The target is peptidase E from Bacteroidota, possibly a single domain of it.

Target sequence: MIKALFFSLWFIFHPVHVTLTSIDYIADSNSLNVFVKMYFDDFLLDMNMLMNDTSGKDISTEDQKSRDIIENYLNSKLLLRVNKKLITGKLNDFVIVDNEVKLNFGYSEVRKPEIISVKNLIMTELYPDQSNLIIIKINEFEEGIKLTSDNTEQILKIK

Starting minibinder: MSEELEKKAERVLELLKRPVDSLTAEEMRFIMQTVAEIMESGEKPTKFMVKALRVMLKIDKKQLQ

In silico complex, binder last:
């Protein structure tokens, strides 16, 4: 009754500081497919902080400047090491819908992962309560992890 | 896990039974928040967390084509 209504209102008004990332190894192409979902307004704040830019630059879909900004942001905030080698990704595509940014980020020439390090700095300087949720699938290995502003990196040994 | 968090987890399980296309943005947000709360409670990453995230990924990836 009143308690149920209060819980519903709490979820509506309580800011949710989370991102979702999937990391999938594609053995046939020696590549990692990475998907990231984040709130667009949070992304803009974090991006502007990274760029030290108070002008409030806009992001529009499909223009090259916006793609370059997003690509640089991801390579700066999501740091992947496969078999101890830092890898650099390329933005494949993105969309902005209903205050959400959804993007595909690709890494090529990735040999069979035996150890993977994931460091996720997305919004960790912006929000002390940031939760970066990550699911990793490499062949039969599948694991979910949570990285936070207090614990930004995890190393996984792939069996 | 608290009784409240258990009720939230049960609600997430009900939402995960529905067709992927039927979940609203609010329901997806609730799923993500509940998974984050379970992880903060000191629970190990579970098959529950992976299943919930896979459902959300399926919806989101369709929007990218």
């Amino acid at each position: 009754m009143i308690k149920a209504l209060f819980f519903s209102l709490w979820f509506i008004f309580h800011p949710v500081h989370v991102t979702l990332t999937s990391i999938d190894y594609i053995a046939d192409s020696n590549s990692l497919n990475v998907f990231v979902k984040m709130y667009f307004d949070d992304f803009l704040l974090d991006m502007n902080m990274l760029m030290n830019d108070t002008s409030g630059k806009d992001i529009s879909t499909e223009d090259q400047k916006s793609r370059d900004i997003i690509e640089n942001y991801l390579n700066s905030k999501l740091l992947l090491r496969v078999n101890k080698k830092l890898i650099t990704g390329k933005l494949n595509d993105f969309v902005i819908v209903d205050n959400e940014v959804k993007l595909n980020f690709g890494y090529s020439e990735v040999r069979k992962p035996e150890i993977i390090s994931v460091k996720n700095l997305i919004m960790t300087e912006l929000y002390p309560d940031q939760s970066n949720l990550i699911i990793i699938k490499i062949n039969e290995f599948e694991e979910g992890i949570k990285l936070t502003s207090d614990n930004t990196e995890q190393i996984l040994k792939i069996k | 896990m608290s009784e409240e968090l258990e009720k939230k987890a049960e609600r997430v399980l009900e939402l995960l039974k529905r067709p992927v296309d039927s979940l609203t943005a609010e329901e997806m947000r609730f799923i993500m928040q509940t998974v984050a709360e379970i992880m903060e409670s000191g629970e190990k990453p579970t098959k529950f967390m992976v299943k919930a995230l896979r459902v959300m990924l399926k919806i989101d990836k369709k929007q990218l084509q």

Every structure and binding outcome here is a prediction, with no experimental measurement behind it.

The first design carries E26M/L64A, which on this prediction would weaken binding. The binder's L64, on helix 3, rests against target residues F35, D93, F94, V95, K102 and L103, whereas E26 has no steady partner. The variant cannot be placed reliably on the target. Alanine probably leaves that broad patch uncovered, though the two changes are not separated.

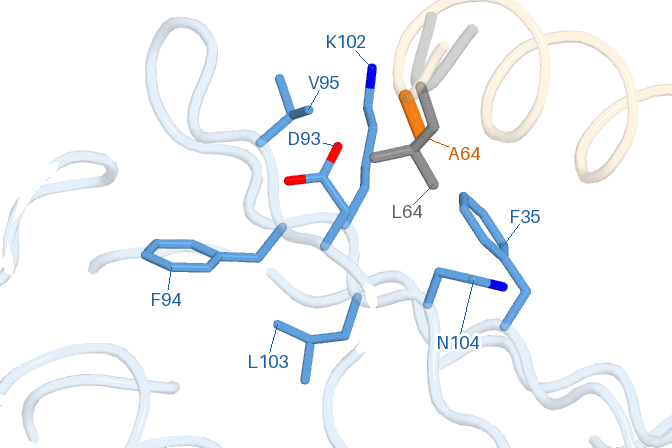
L64A beside target F35, V95, K102 and L103, with the old side chain gray, the new one orange and target residues blue. Each close-up shows one of several predicted models, with close polar atoms joined by dashes; the discussion ignores those that don't recur across predictions.

With M39E/M56W, predicted binding appears diminished. The binder's M39, on helix 2, lies against target K146, and M56, on helix 3, just grazes target L20 and K37. Glutamate might seem a natural partner for K146, but no dependable binding mode emerges. Either the new charge or the bulky tryptophan could be responsible.

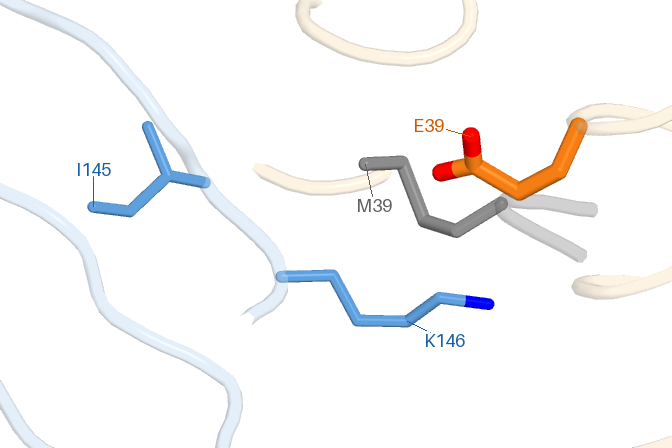
M39E near target I145 and K146.

The calculation places M49H/M56A about level with the current lead, still the starting sequence. Neither new helix 3 side chain holds the target steadily, and the old ones did little. The binder shifts, losing M32's contacts with target V18 and T19, trading M39's contact with target K146 for V18, and gaining an E40 contact with target V16 and a G42 backbone hydrogen bond to K146. Gains and losses seem to cancel, so the change is dropped.

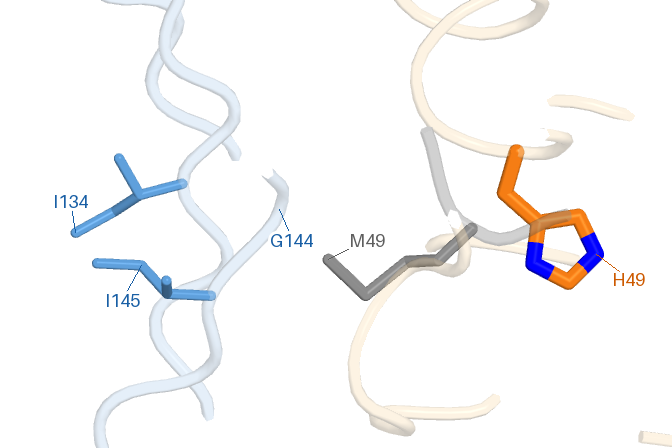
M49H with target I134, G144 and I145.

For A25K/G42F/L57V, computed binding is much tighter, and this design becomes the current lead. On helix 2, K25 forms a salt bridge with target D98 that alanine could not make. F42, in the following loop, hydrogen-bonds to target K146, but through its backbone, so the ring's role is unclear. On helix 3, the smaller V57 keeps leucine's contacts with target L20, S22 and F35. The binder's L53 also gains target L133, while M32 loses T19. No single change can claim the improvement.

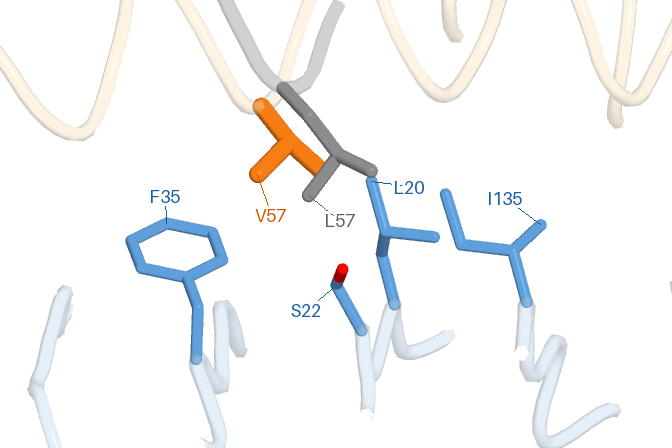
L57V among target L20, S22, F35 and I135.

Carrying K25D/E43L, the binder is predicted to be far weaker than the current lead. Aspartate replaces the salt-bridging lysine with a charge that should repel target D98. In the loop, E43 only brushed target K146, but leucine removes any attraction between them. Both are plausible reasons why the model finds no convincing complex.

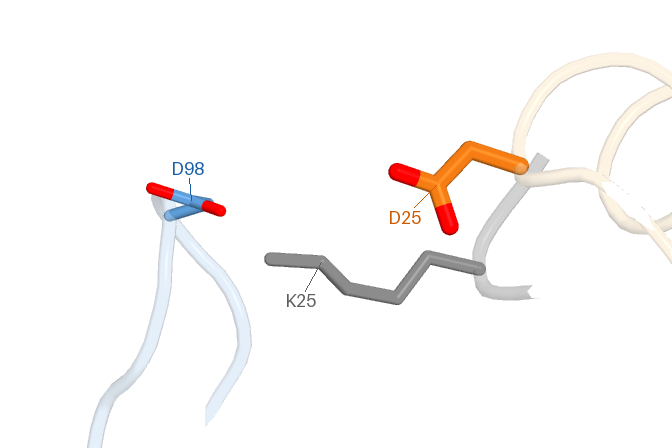
K25D and target D98.

Q33R/E43L would also, on this prediction, weaken binding greatly. The binder's Q33, on helix 2, makes only glancing contact with target V16, a nonpolar neighbor with little to offer arginine. Again the placement is uncertain. The shared E43L is a suspect, although the faint original contacts do not explain so large a loss.

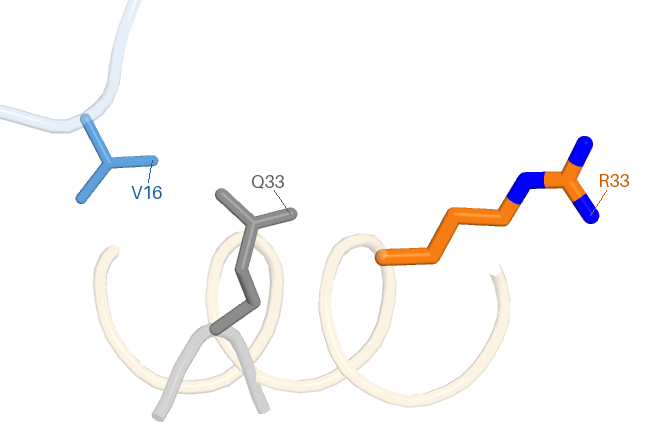
Q33R near target V16, with the variant laid onto the earlier design's pose.

In the presence of L53Y/Q63R, modelled binding appears sharply diminished. On helix 3, L53 nestles among target L20, L133 and I135, and Q63 hydrogen-bonds to target K102. No reliable complex forms with the replacements. Tyrosine may be too large and polar for the aliphatic patch, and arginine would bring a positive charge toward the lysine.

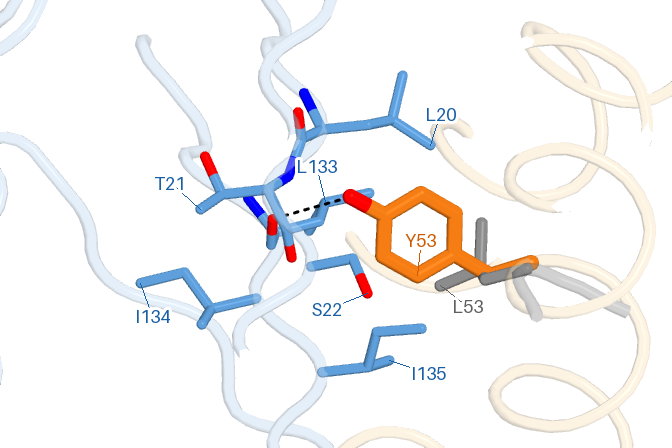
L53Y among target L20, L133 and I135.

The prediction puts L53Y/R54Y far below the current lead. Besides repeating the tyrosine at 53, it removes the binder's R54, which lies along target I135 and pairs with E142. Tyrosine cannot make that salt bridge, and the binder has no well-defined position. Two losses with L53Y suggest a poor fit there, though each comes with another potentially costly change.

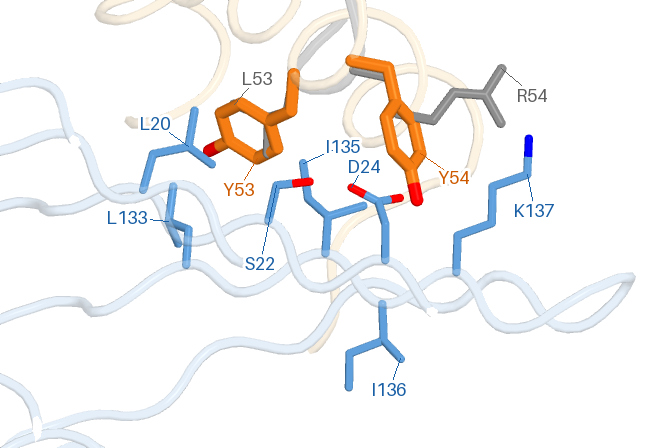
L53Y/R54Y near target L20, D24, L133, I135 and K137.

Computed binding is tighter for M39A/K44N, which becomes the current lead. A39 gives up methionine's packing against target L133 and K146 but keeps the backbone hydrogen bond to K146. In the loop, position 44 trades a salt bridge with target E143 for contact with I145 and a hydrogen bond to the K146 backbone. Asparagine's short amide seems well suited to this strand, perhaps with alanine making room.

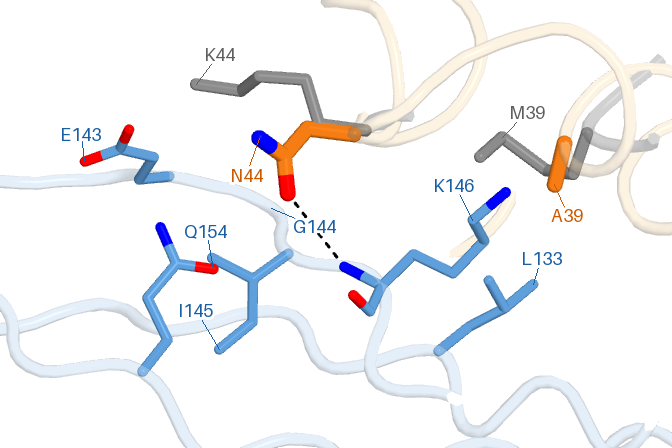
M39A/K44N beside target L133, E143, I145, K146 and Q154.

With A36L/Q65E, the binder is probably weaker than the current lead, by prediction. On helix 2, leucine turns a light touch on target V16 and V18 into packing against both and L133. The terminal residue loses its marginal contact with target D93. Meanwhile, the binder's F42 and N44 both lose their hydrogen bonds to target K146, suggesting that the added bulk displaces the loop. More packing in one place can cost more elsewhere.

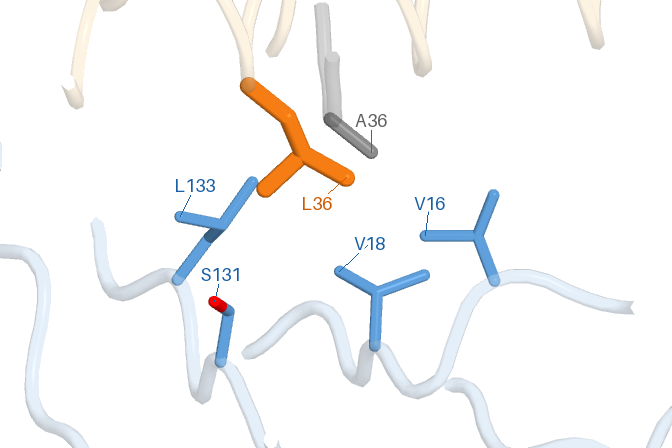
A36L among target V16, V18 and L133.

On this prediction, V50I/M56L would strengthen binding, and it becomes the current lead. Both sit on helix 3. I50 retains valine's contacts with target I135 and E142 and extends to E143 and G144, plausibly because its extra carbon fills spare room. L56 only skims target L20, while the binder's M32 gains contact with that residue. The wider packing is a likely explanation, though neither change is tested alone.

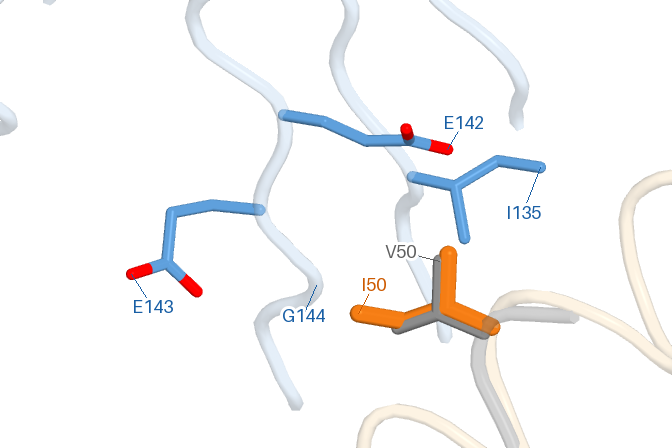
V50I against target I135, E142, E143 and G144.

Given K25Q/L56Y, predicted binding appears greatly diminished. Neutral Q25 loses the salt bridge to target D98. Y56 packs against target L20 and K37 and hydrogen-bonds to K37, and the binder's L64 gains target N104. Yet N44 loses its hold on target I145, K146 and Q154. The new contacts apparently cannot repay the losses at the salt bridge and loop.

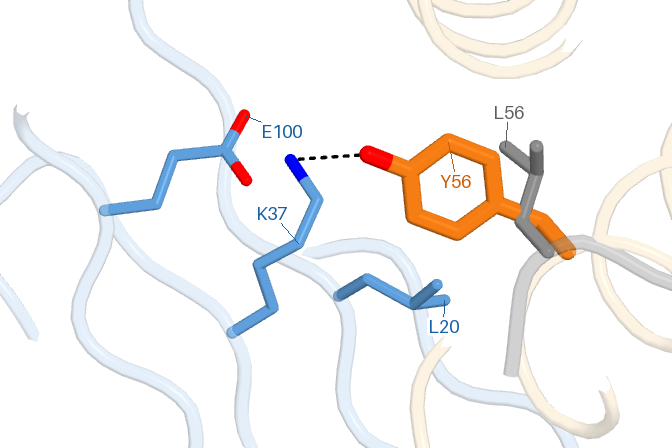
L56Y near target L20, K37 and E100.

The calculation ranks A36K/A39I/L64Y far below the current lead. The two helix 2 alanines sit close to the target, A36 against V18 and A39 bonded through its backbone to K146, while L64 covers the patch around target F35 and V95. All three become larger, and no trustworthy arrangement results. Crowding is a reasonable guess, but its source cannot be singled out.

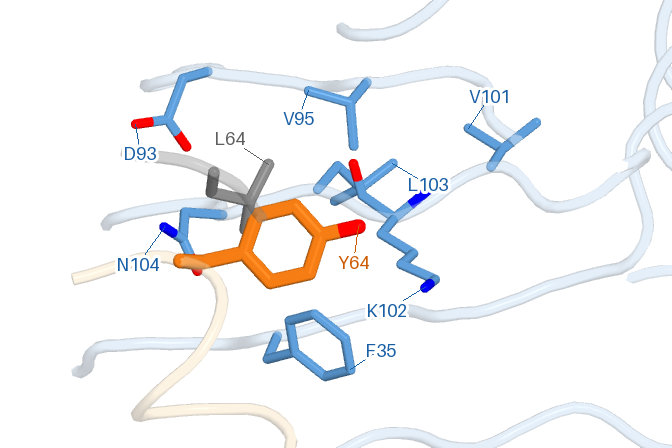
L64Y near target F35, V95, K102 and L103, with the variant laid onto the earlier design's pose.

For L53I/L64K, computed binding is much weaker, with no settled binding mode. Isoleucine stays hydrophobic but branches nearer the backbone, which may spoil the fit against target L20, L133 and I135. K64 puts a charge into a largely nonpolar patch, next to target K102. Alanine, tyrosine and lysine at 64 have now all accompanied losses, consistent with a preference for leucine.

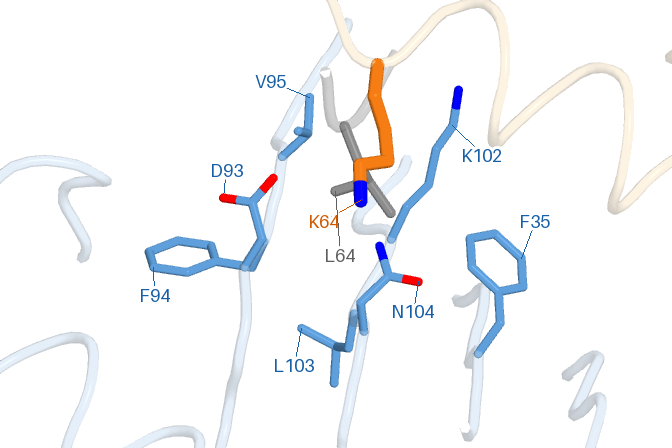
L64K among target F35, D93, V95, K102 and L103.

Carrying E40I/V57S, the binder is expected to be weaker than the current lead. Position 40, on helix 2, remains peripheral, brushing target V16 and K146 instead of H14 and K146. S57 keeps target F35 but loses L20 and S22, suggesting that serine is too small and polar for this spot. The binder's N44 again loses its contacts with target I145, K146 and Q154.

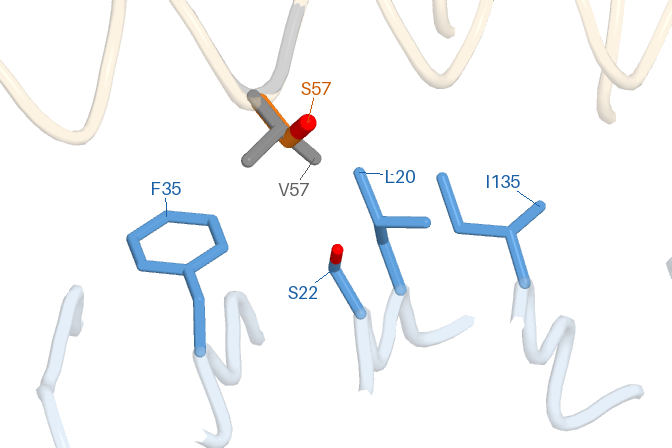
V57S with target L20, S22 and F35.

On this prediction, E6K/N44K/K58E would weaken binding. Binder positions 6, on helix 1, and 58, on helix 3, have no steady target partner before or after. K44 restores the salt bridge to target E143 but gives up packing on I145 and hydrogen bonds to Q154 and the K146 backbone. This supports asparagine at 44, although the other two charge reversals could act indirectly.

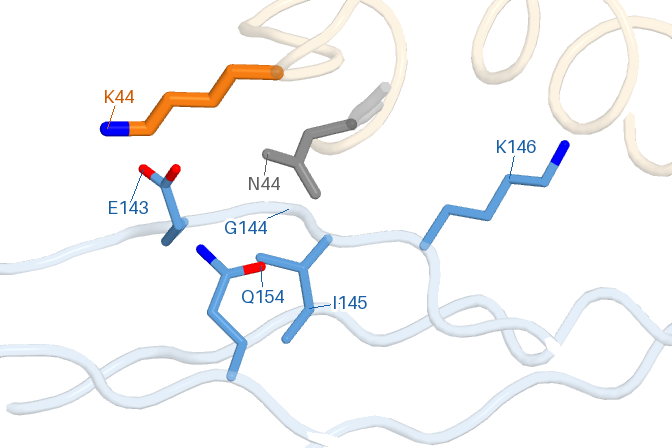
N44K beside target E143, I145, K146 and Q154.

The best design overall is the one that added V50I/M56L, carrying A25K/M39A/G42F/K44N/V50I/M56L/L57V in all. It has a confidently modelled interface and is predicted to bind far better than the start.

Final sequence: MSEELEKKAERVLELLKRPVDSLTKEEMRFIMQTVAEIAESFENPTKFMIKALRVLVKIDKKQLQ

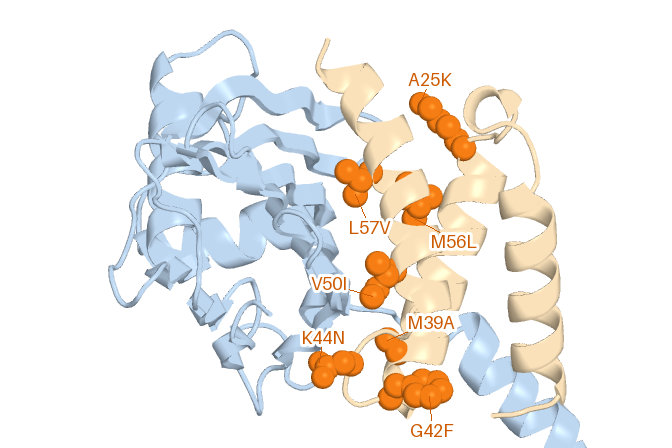
The final complex, with the target pale blue, the binder pale orange and side chains that differ from the start as orange spheres.

The predictions favor a binder that lays aliphatic side chains from helix 3 across the target's strands: I50 at target I135, L53 among L20, L133 and I135, V57 at L20 and F35, and L64 around F35 and V95. Helix 2 adds M32 against target V18 and L20. Polar partners surround this packing, with binder K25 pairing with target D98, R54 with D24 and E142, D60 with K37 and K102, and Q63 with K102. Near target K146, the models favor alanines at binder positions 36 and 39, backbone hydrogen bonds from 39 and 42, and asparagine at 44.

Since changes always came in groups, the warnings are inferences. The predictions argue against replacing L53 or L64, removing the positive charge at 25, putting leucine at 43 or serine at 57, and adding bulk at 36 or an aromatic ring at 56. Added contacts do not pay off in the designs that also lose the loop's hydrogen bonds to the target.